Designing an antibody Fv against an Ada metal-binding domain

How does an antibody grip a surface where acidic and basic side chains lie beside a proline, a tyrosine and a patch of alanines? Charges need partners to repay the cost of leaving water, while small nonpolar groups need a close fit. This site poses both problems, across the strands, loops and a helix of a bacterial Ada DNA repair metal-binding domain-containing protein.

The target sequence is: MTSPDPTPKLYQLVGPDGTRYSSPDKGTLGGYRKERRYGRLDCKAARRALATGRGYEQQRVFFADEAAAIAAGYRPCAVCMPEAYKAWKTKG

The starting Fv is: VH: EVQLVESGGGLVQPGGSLKLSCAASGFTFSEASVHWVRQASGKGLEWVGRIIAKRNGYATAYAASMRGRLTISRDDSKNTAFLQMNSLKSDDTAMYYCVIRGDSPFAQWGQGTLVTVSS VL: DIVMTQSPLSLSVTPGEPASISCRSSQSVRASNGVSFLEWYLQKPGQSPQPLIYLASNRYSGVPDRFSGSGSGTDFTLKIIRVEAEDAGTYYCMQSLHLPFTFGQGTRLEIK

Computed backbone of the complex, before any changes:
């Protein structure tokens, strides 16, 4: 439950240069820092990894959008973003 | 106090190589991204490339004009970043700046080191 | 590559008067969450550049409040409310969303 004296909500996001910044706006994509992978917030592979409790949450990051994730050195998840993954693989 | 000192500039012949260094102190270097920016005499600023922190996989990126001729690296144990330049051309003559970017709102520029490519 | 275009390329301002510098990007530098990744730097004569503004409108620590940034997406403005002699130099905008990061060509501010 929220307190009676609400604190401004700030989200910590990873910027295009890989450094963190605070934003009142949520990220639109999630990431897994260990493998440098980004994907949808509702990705079932990410949800499953969070449920295992094997330290995935400690590696979880959030991005403003796909451009920020790409700039920060992350690649798209083949499961939840197959079109982005295909485009990334074709460039490689 | 944050300090950045570039070194390694000098005179080199076309086709030659140089390795620039950026020595940093006064902040957590291992969590910062390191960018290189150059400026030819009387001209504007040109982003050359960068290397991000270990926590983000040390990913590098380079401007198209520099692709294939540069390698950016870092040694976090020495708080130092490097710019290896190969196959230098006369139009690479410029002041080269190291730029450190940390968790917002941190940014710091060094004093620059001059690279002159001339026969 | 995103082209950043500054206007004007040069201006001369009487001390105490305002100055305004425009920066336009060839593509949006606003992320899907609404944040614009646009920065401003000042290079005083004979010096390395120094940071002024990040995320379009936020001043770096130590930057006087006479400097303000505004804009979003593709159109950005740096304003100096009352220009002082130490404000002379070349101002650069830079987008930091899409690789490769790119600078505008610069705007030289001279103080009369």
């Amino acid at each position: 439950m929220t307190s009676p004296d609400p604190t401004p909500k700030l989200y910590q996001l990873v910027g295009p240069d890989g450094t963190r910044y605070s934003s009142p706006d949520k990220g639109t994509l999630g990431g897994y820092r260990k493998e440098r992978r980004y994907g949808r917030l509702d990705c079932k592979a990410a949800r499953r990894a969070l449920a295992t409790g094997r330290g995935y949450e400690q590696q979880r990051v959030f991005f403003a959008d796909e451009a920020a994730a790409i700039a920060a050195g992350y690649r798209p998840c083949a499961v939840c973003m197959p079109e982005a993954y295909k485009a990334w693989k074709t460039k490689g | 106090e944050v300090q950045l000192v570039e070194s390694g500039g000098g005179l080199v012949q076309p086709g030659g190589s140089l390795k620039l260094s950026c020595a940093a102190s006064g902040f957590t270097f291992s969590e910062a991204s390191v960018h290189w920016v150059r400026q030819a005499s009387g001209k504007g600023l040109e982003w050359v490339g960068r290397i991000i922190a270990k926590r983000n996989g040390y990913a590098t990126a380079y401007a198209a004009s520099m692709r294939g001729r540069l390698t950016i690296s870092r040694d976090d144990s020495k708080n130092t970043a490097f710019l290896q330049m190969n196959s230098l051309k006369s139009d690479d003559t410029a002041m080269y700046y190291c730029v450190i970017r940390g968790d917002s709102p941190f940014a710091q520029w060094g004093q620059g080191t001059l690279v002159t490519v001339s026969s | 590559d995103i082209v950043m275009t500054q206007s004007p390329l040069s201006l001369s301002v009487t001390p105490g008067e305002p100055a305004s510098i425009s920066c336009r990007s060839s593509q949006s530098v606003r992320a899907s969450n609404g944040v614009s990744f646009l920065e401003w730097y000042l290079q005083k004569p004979g010096q390395s550049p120094q940071p002024l503004i990040y995320l379009a409108s936020n001043r770096y620590s130590g930057v006087p409040d006479r400097f303000s940034g505004s804009g979003s997406g593709t159109d950005f403005t740096l304003k100096i409310i009352r220009v002082e002699a130490e404000d002379a130099g070349t101002y650069y905008c830079m987008q930091s969303l899409h690789l490769p990061f790119t600078f505008g060509q610069g705007t030289r501010l001279e103080i009369k």

Every structure and every effect on binding described here is computed by a predictive model, and none is measured. Binder residues carry H: for the heavy chain or L: for the light chain, numbered sequentially along each; unprefixed residues belong to the target. Each variant is made from and compared with the baseline, the best design so far.

L:Phe37, in CDR-L1, rests against Pro16 and Tyr21. What happens with the edit L:Phe37 to Asp?

Result: The predicted effect is strongly negative, and the baseline stays. The model cannot place this variant on the target with confidence. A small carboxylate is probably a poor substitute for a broad nonpolar face against proline and tyrosine rings.

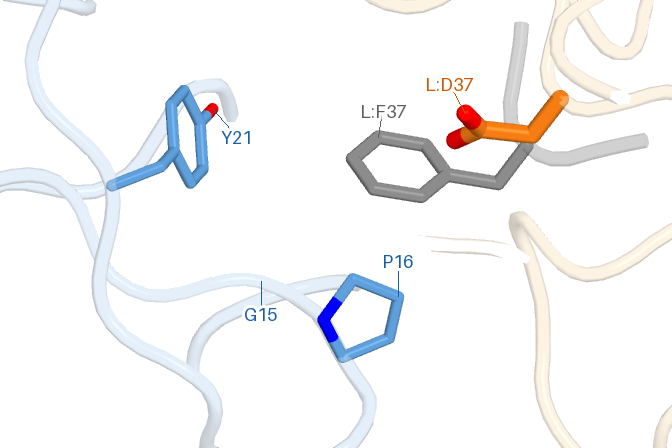
L:Phe37 to Asp near Gly15, Pro16 and Tyr21, with the old side chain gray, the new one orange and target residues blue. These views use one predicted model apiece and draw its polar contacts as dashes; a bond that most other predictions lack is treated as absent in the text.

In CDR-H2, H:Arg50 hydrogen-bonds to the backbone of Pro16 and Ala71, while H:Arg55 sits near the similarly charged Arg20. What follows from H:Arg50 to Tyr together with H:Arg55 to Ile?

Result: The pair has a negative predicted effect and is dropped. The tyrosine keeps the backbone bonds and touches Asp17, and the isoleucine meets Arg33. These contacts do not explain the decline, though less positive charge near Asp17 might contribute.

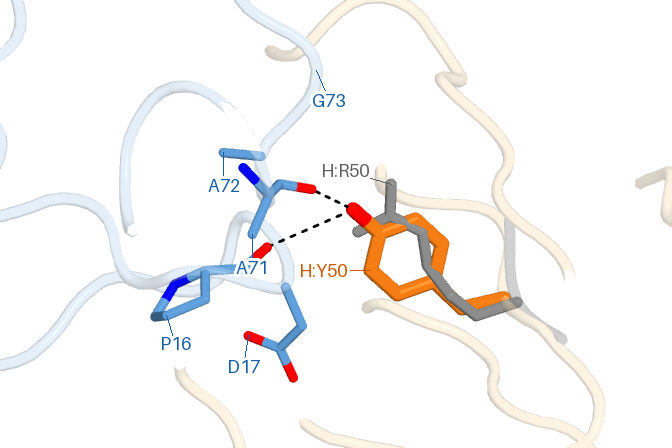
H:Arg50 to Tyr beside Pro16, Asp17 and Ala71.

H:Ser104, in CDR-H3, only brushes Arg20. How does H:Ser104 to Asn fare?

Result: The predicted effect is neutral, so the baseline holds. The asparagine forms a backbone-to-backbone hydrogen bond with Arg20, while L:Ser32 stops packing against Asp65. A main-chain bond needs no particular side chain, which may be why the swap matters little.

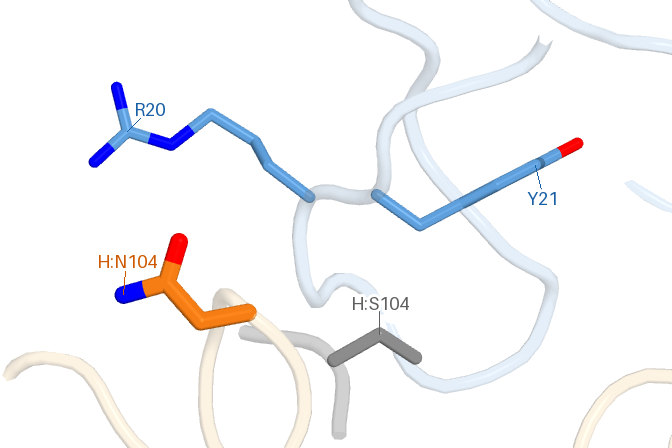
H:Ser104 to Asn beside Arg20 and Tyr21.

H:Asp103 lies against Arg20, forming a salt bridge and hydrogen-bonding to its backbone. L:Phe101, in CDR-L3, contacts Pro16. What comes of H:Asp103 to Asn with L:Phe101 to Tyr?

Result: There is essentially no predicted effect, and neither edit is kept. The asparagine loses the salt bridge but preserves the packing and backbone bond, while the tyrosine only grazes Pro16 and Asp17. The charge at H:103 seems dispensable, although the edits could be offsetting each other.

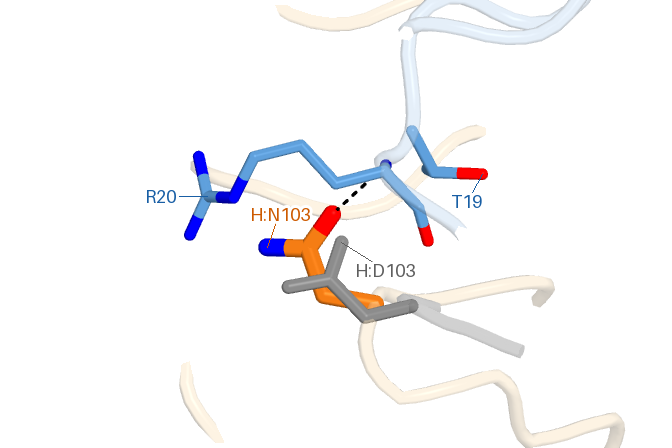
H:Asp103 to Asn beside Thr19 and Arg20.

L:Leu99 leans on Ala71 in the target's helix, and H:Arg55 remains near Arg20. What do H:Arg55 to Tyr and L:Leu99 to Glu do together?

Result: Their predicted effect is negative, and both are discarded. The tyrosine reaches Arg33, but the glutamate leaves Ala71 and scarcely touches Pro16. CDR-L1 gains contacts as CDR-H2 loses backbone bonds to Pro16 and Gly18. An acid may suit the alanine surface poorly, but neither edit is isolated.

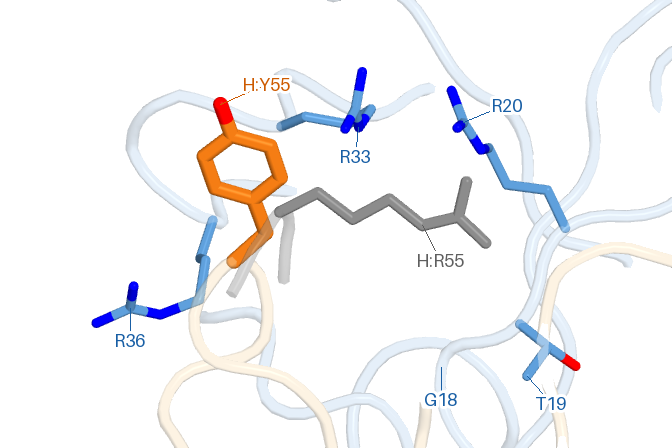
H:Arg55 to Tyr near Gly18, Arg20, Arg33 and Arg36.

Consider again H:Arg50, bonded to the backbone of Pro16 and Ala71, and L:Leu99, against Ala71. What about H:Arg50 to Ile with L:Leu99 to Arg?

Result: The baseline stays, because the predicted effect is negative. The isoleucine touches Asp17 but cannot make the old hydrogen bonds, while the new arginine packs against Ala71 and bonds to its backbone. Both variants that replace H:Arg50 remove a positive charge near Asp17, a possible shared cause, though each includes another edit.

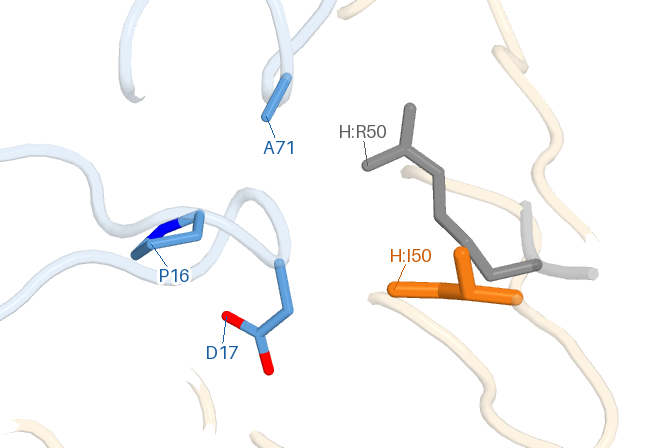
H:Arg50 to Ile beside Pro16, Asp17 and Ala71.

H:His35, in CDR-H1, makes only faint contact with Asp17. What does H:His35 to Arg bring?

Result: The predicted effect is positive, and this variant becomes the baseline. The arginine forms a salt bridge with Asp17, which already pairs with H:Arg101. Its longer reach and dependable positive charge probably serve this enclosed carboxylate better than histidine does.

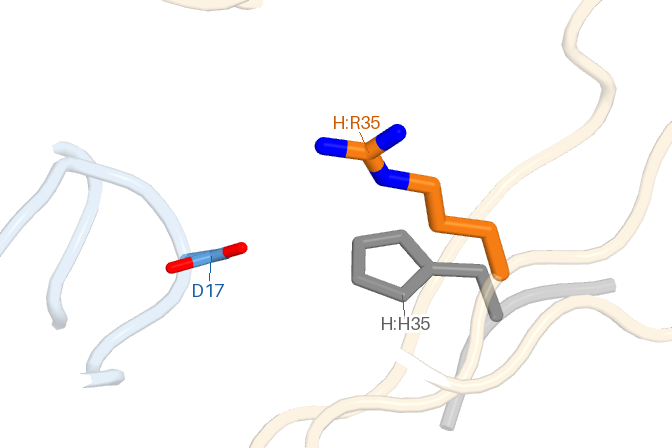
H:His35 to Arg beside Asp17.

L:Ser96, in CDR-L3, is just within reach of Pro16. Does L:Ser96 to Asn change anything?

Result: The predicted effect is negligible, and the serine stays. The asparagine is just as marginal a neighbor of Pro16, so this exchange of small polar groups apparently offers the target nothing new.

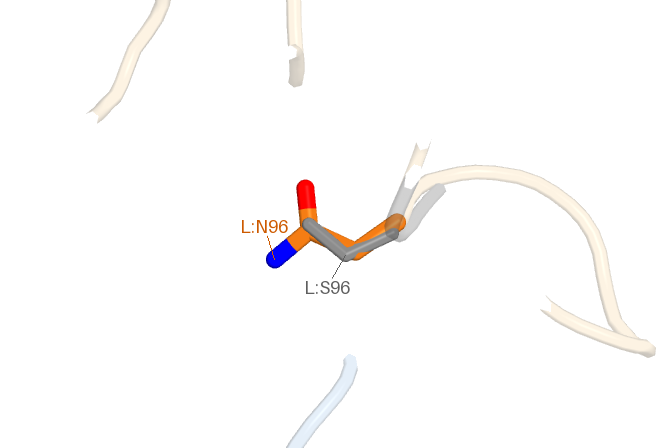
L:Ser96 to Asn, with no target residue close enough to be drawn.

Return to H:Asp103, with its packing, salt bridge and backbone hydrogen bond at Arg20. What is the consequence of H:Asp103 to Leu?

Result: A large negative effect is predicted, and the edit is rejected. Leucine still packs against Arg20 but makes neither polar interaction. Since the earlier asparagine variant keeps the backbone bond and holds level without the charge, that bond is probably the more important loss.

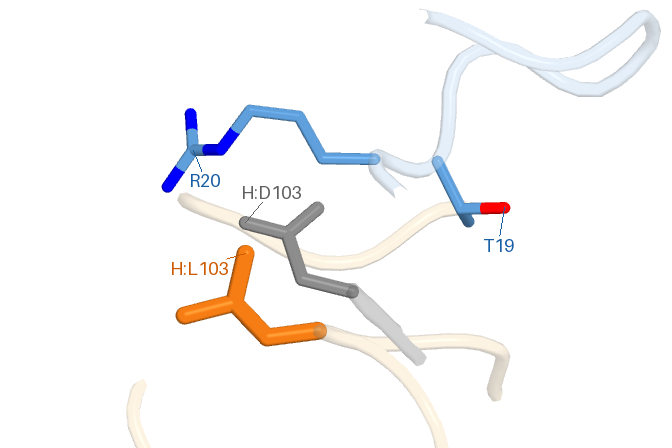
H:Asp103 to Leu beside Thr19 and Arg20.

H:Ile52, in CDR-H2, fits against Asp17 and Ala72. How does the design respond to H:Ile52 to Phe?

Result: Here the predicted effect is strongly negative, so the isoleucine remains. The ring keeps both neighbors and adds Gly18, but H:Arg50 loses its bond to Pro16, and H:Ser33 and H:Asn56 lose packing. The extra bulk likely displaces the residues around it.

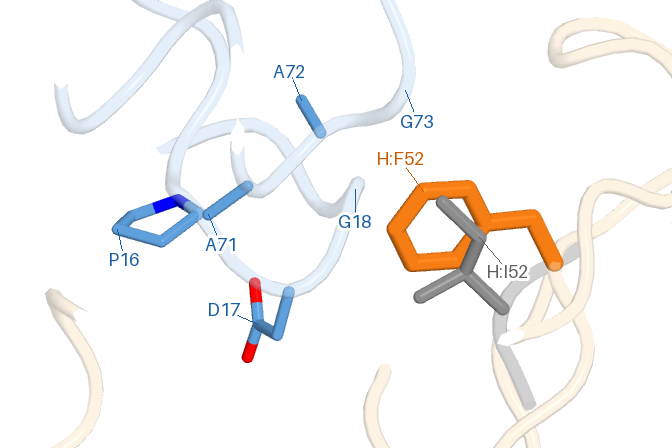
H:Ile52 to Phe near Pro16, Asp17, Gly18 and Ala72.

L:His98, in CDR-L3, skims Ala67. Where does L:His98 to Tyr lead?

Result: With no appreciable predicted effect, the baseline is unchanged. The tyrosine does settle against Ala67, but covering a little more of an alanine presumably adds too little to matter.

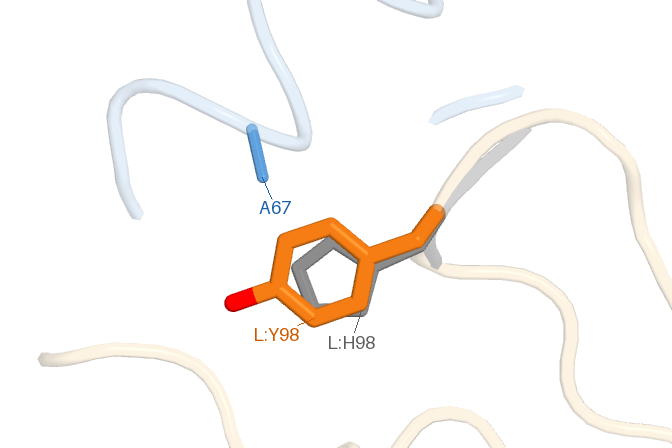
L:His98 to Tyr beside Ala67.

L:Ala31 contacts Ala64 and Asp65, and L:Leu97 covers Ala67 and Ala68. What happens when L:Ala31 to His accompanies L:Leu97 to Pro?

Result: The combination is set aside, its predicted effect being negative. The histidine extends to Ala67 and Ala68 and hydrogen-bonds to Asp65, while the proline hardly reaches the target. Lost leucine packing or a constrained CDR-L3 could outweigh the new contacts, though the edits cannot be separated.

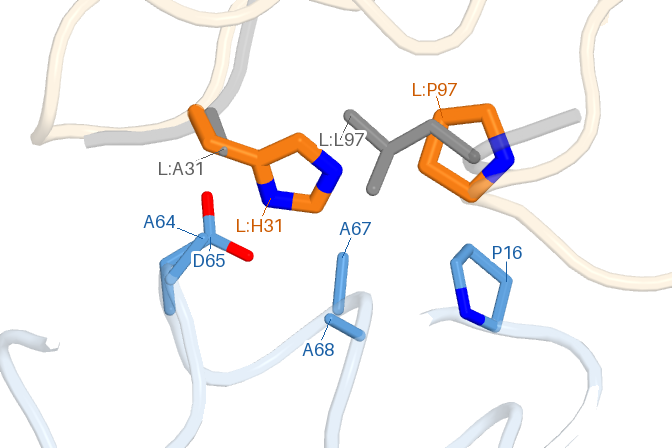
L:Ala31 to His and L:Leu97 to Pro near Pro16, Ala64, Asp65, Ala67 and Ala68.

In the current baseline, L:Phe37 touches Ala64 as well as Pro16 and Tyr21, and L:Leu97 still covers Ala67 and Ala68. What of L:Phe37 to Val combined with L:Leu97 to Phe?

Result: The predicted effect is negative by a wide margin, and neither edit survives. No reliable binding arrangement emerges, so there are no new contacts to interpret. One side chain shrinks as another grows, and either could spoil the fit.

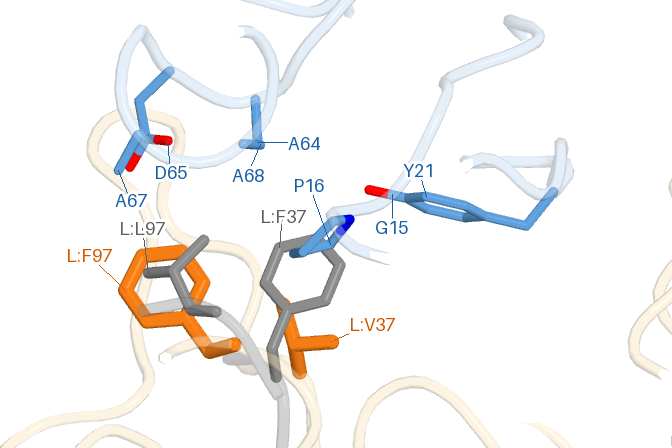
L:Phe37 to Val and L:Leu97 to Phe near Pro16, Tyr21, Ala64, Ala67 and Ala68.

What does L:Phe37 to Val do alone, replacing the ring that meets Pro16, Tyr21 and Ala64?

Result: Again the predicted effect is strongly negative, the placement is uncertain, and the baseline stands. This edit suffices for a large loss, leaving the role of L:Leu97 to Phe unknown. With aspartate and valine both faring badly, the position seems to need a large ring, beyond simply being nonpolar.

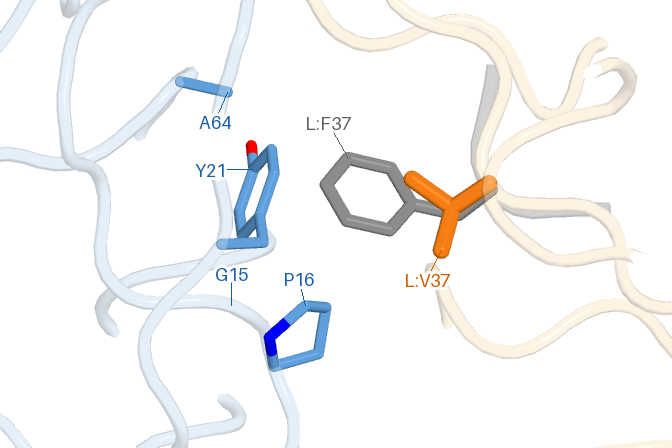
L:Phe37 to Val near Gly15, Pro16, Tyr21 and Ala64.

H:Pro105, in CDR-H3, has no consistent contact with the target. What follows from H:Pro105 to Gln?

Result: This edit joins the baseline, with a positive predicted effect. The glutamine only lightly touches Arg20 and Tyr21, but H:Arg101 now packs against Asp17 and L:Ser32 against Thr28, while L:Glu39 comes near the like charge of Asp17. The benefit may be indirect, with removal of the proline letting the loop settle differently.

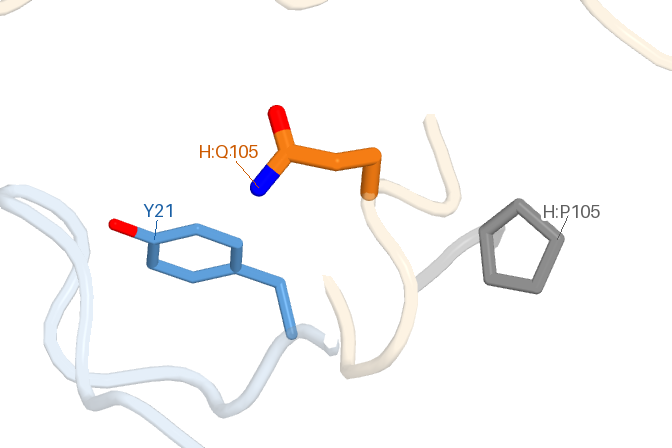
H:Pro105 to Gln beside Tyr21.

H:Ser104 now has a backbone-to-backbone bond with Arg20. L:Ser32 touches Thr28 and bonds to Asp65 through its own backbone. What do H:Ser104 to Asn and L:Ser32 to Lys produce together?

Result: The predicted effect is positive, and both edits are carried forward. Both backbone bonds persist, the lysine packs against Asp65 instead of Thr28, and H:Asn56 regains a bond to the Gly18 backbone. A positive charge may suit Asp65, although no salt bridge appears. The asparagine edit alone is neutral on an earlier baseline, which hints at the lysine without isolating it.

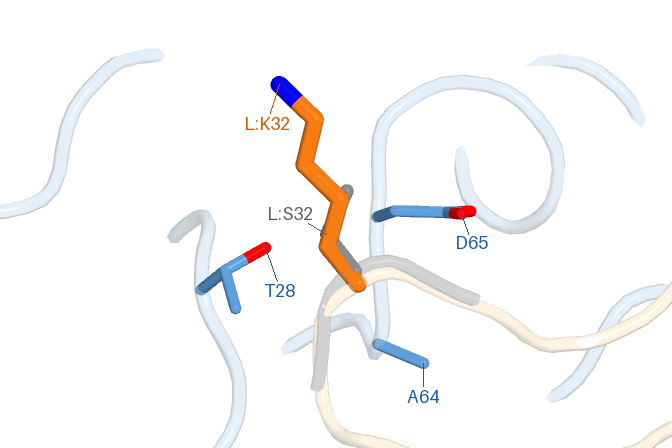
L:Ser32 to Lys beside Thr28, Ala64 and Asp65.

This variant is the best overall, combining H:His35 to Arg, H:Ser104 to Asn, H:Pro105 to Gln and L:Ser32 to Lys. Its interface is modelled with confidence, and its predicted binding is far better than that of the starting design.

The final Fv is: VH: EVQLVESGGGLVQPGGSLKLSCAASGFTFSEASVRWVRQASGKGLEWVGRIIAKRNGYATAYAASMRGRLTISRDDSKNTAFLQMNSLKSDDTAMYYCVIRGDNQFAQWGQGTLVTVSS VL: DIVMTQSPLSLSVTPGEPASISCRSSQSVRAKNGVSFLEWYLQKPGQSPQPLIYLASNRYSGVPDRFSGSGSGTDFTLKIIRVEAEDAGTYYCMQSLHLPFTFGQGTRLEIK

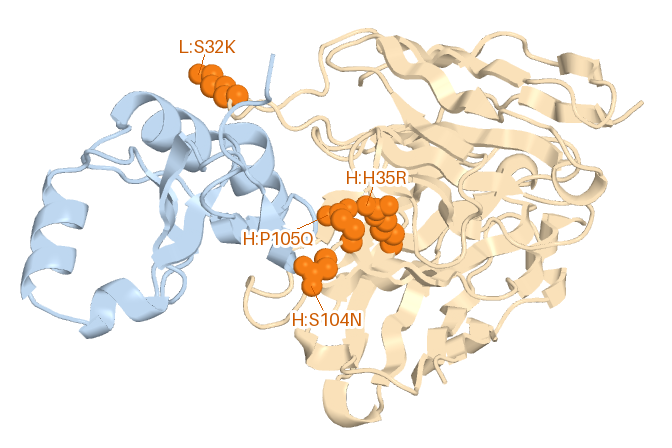
The whole final complex, with the target pale blue, the binder pale orange and side chains that differ from the start as orange spheres.

So what does this target want? The predictions favor positive charge around Asp17, supplied by H:Arg35 and H:Arg101, with H:Arg50 nearby bonding to the target's backbone. They favor a large aromatic side chain at L:37 against Pro16 and Tyr21, a compact nonpolar one at H:52, and a polar one at H:103 that can hydrogen-bond to the Arg20 backbone. Glutamine is preferred to proline at H:105. On weaker evidence from paired edits, they favor leucines at L:97 and L:99 over the helix alanines, and lysine at L:32 beside Asp65 together with asparagine at H:104.

The predictions argue against shrinking L:Phe37, crowding H:52 with a ring, or making H:103 nonpolar. They also give little reason to add contacts for their own sake, since a new contact can accompany a loss when established ones nearby are disturbed.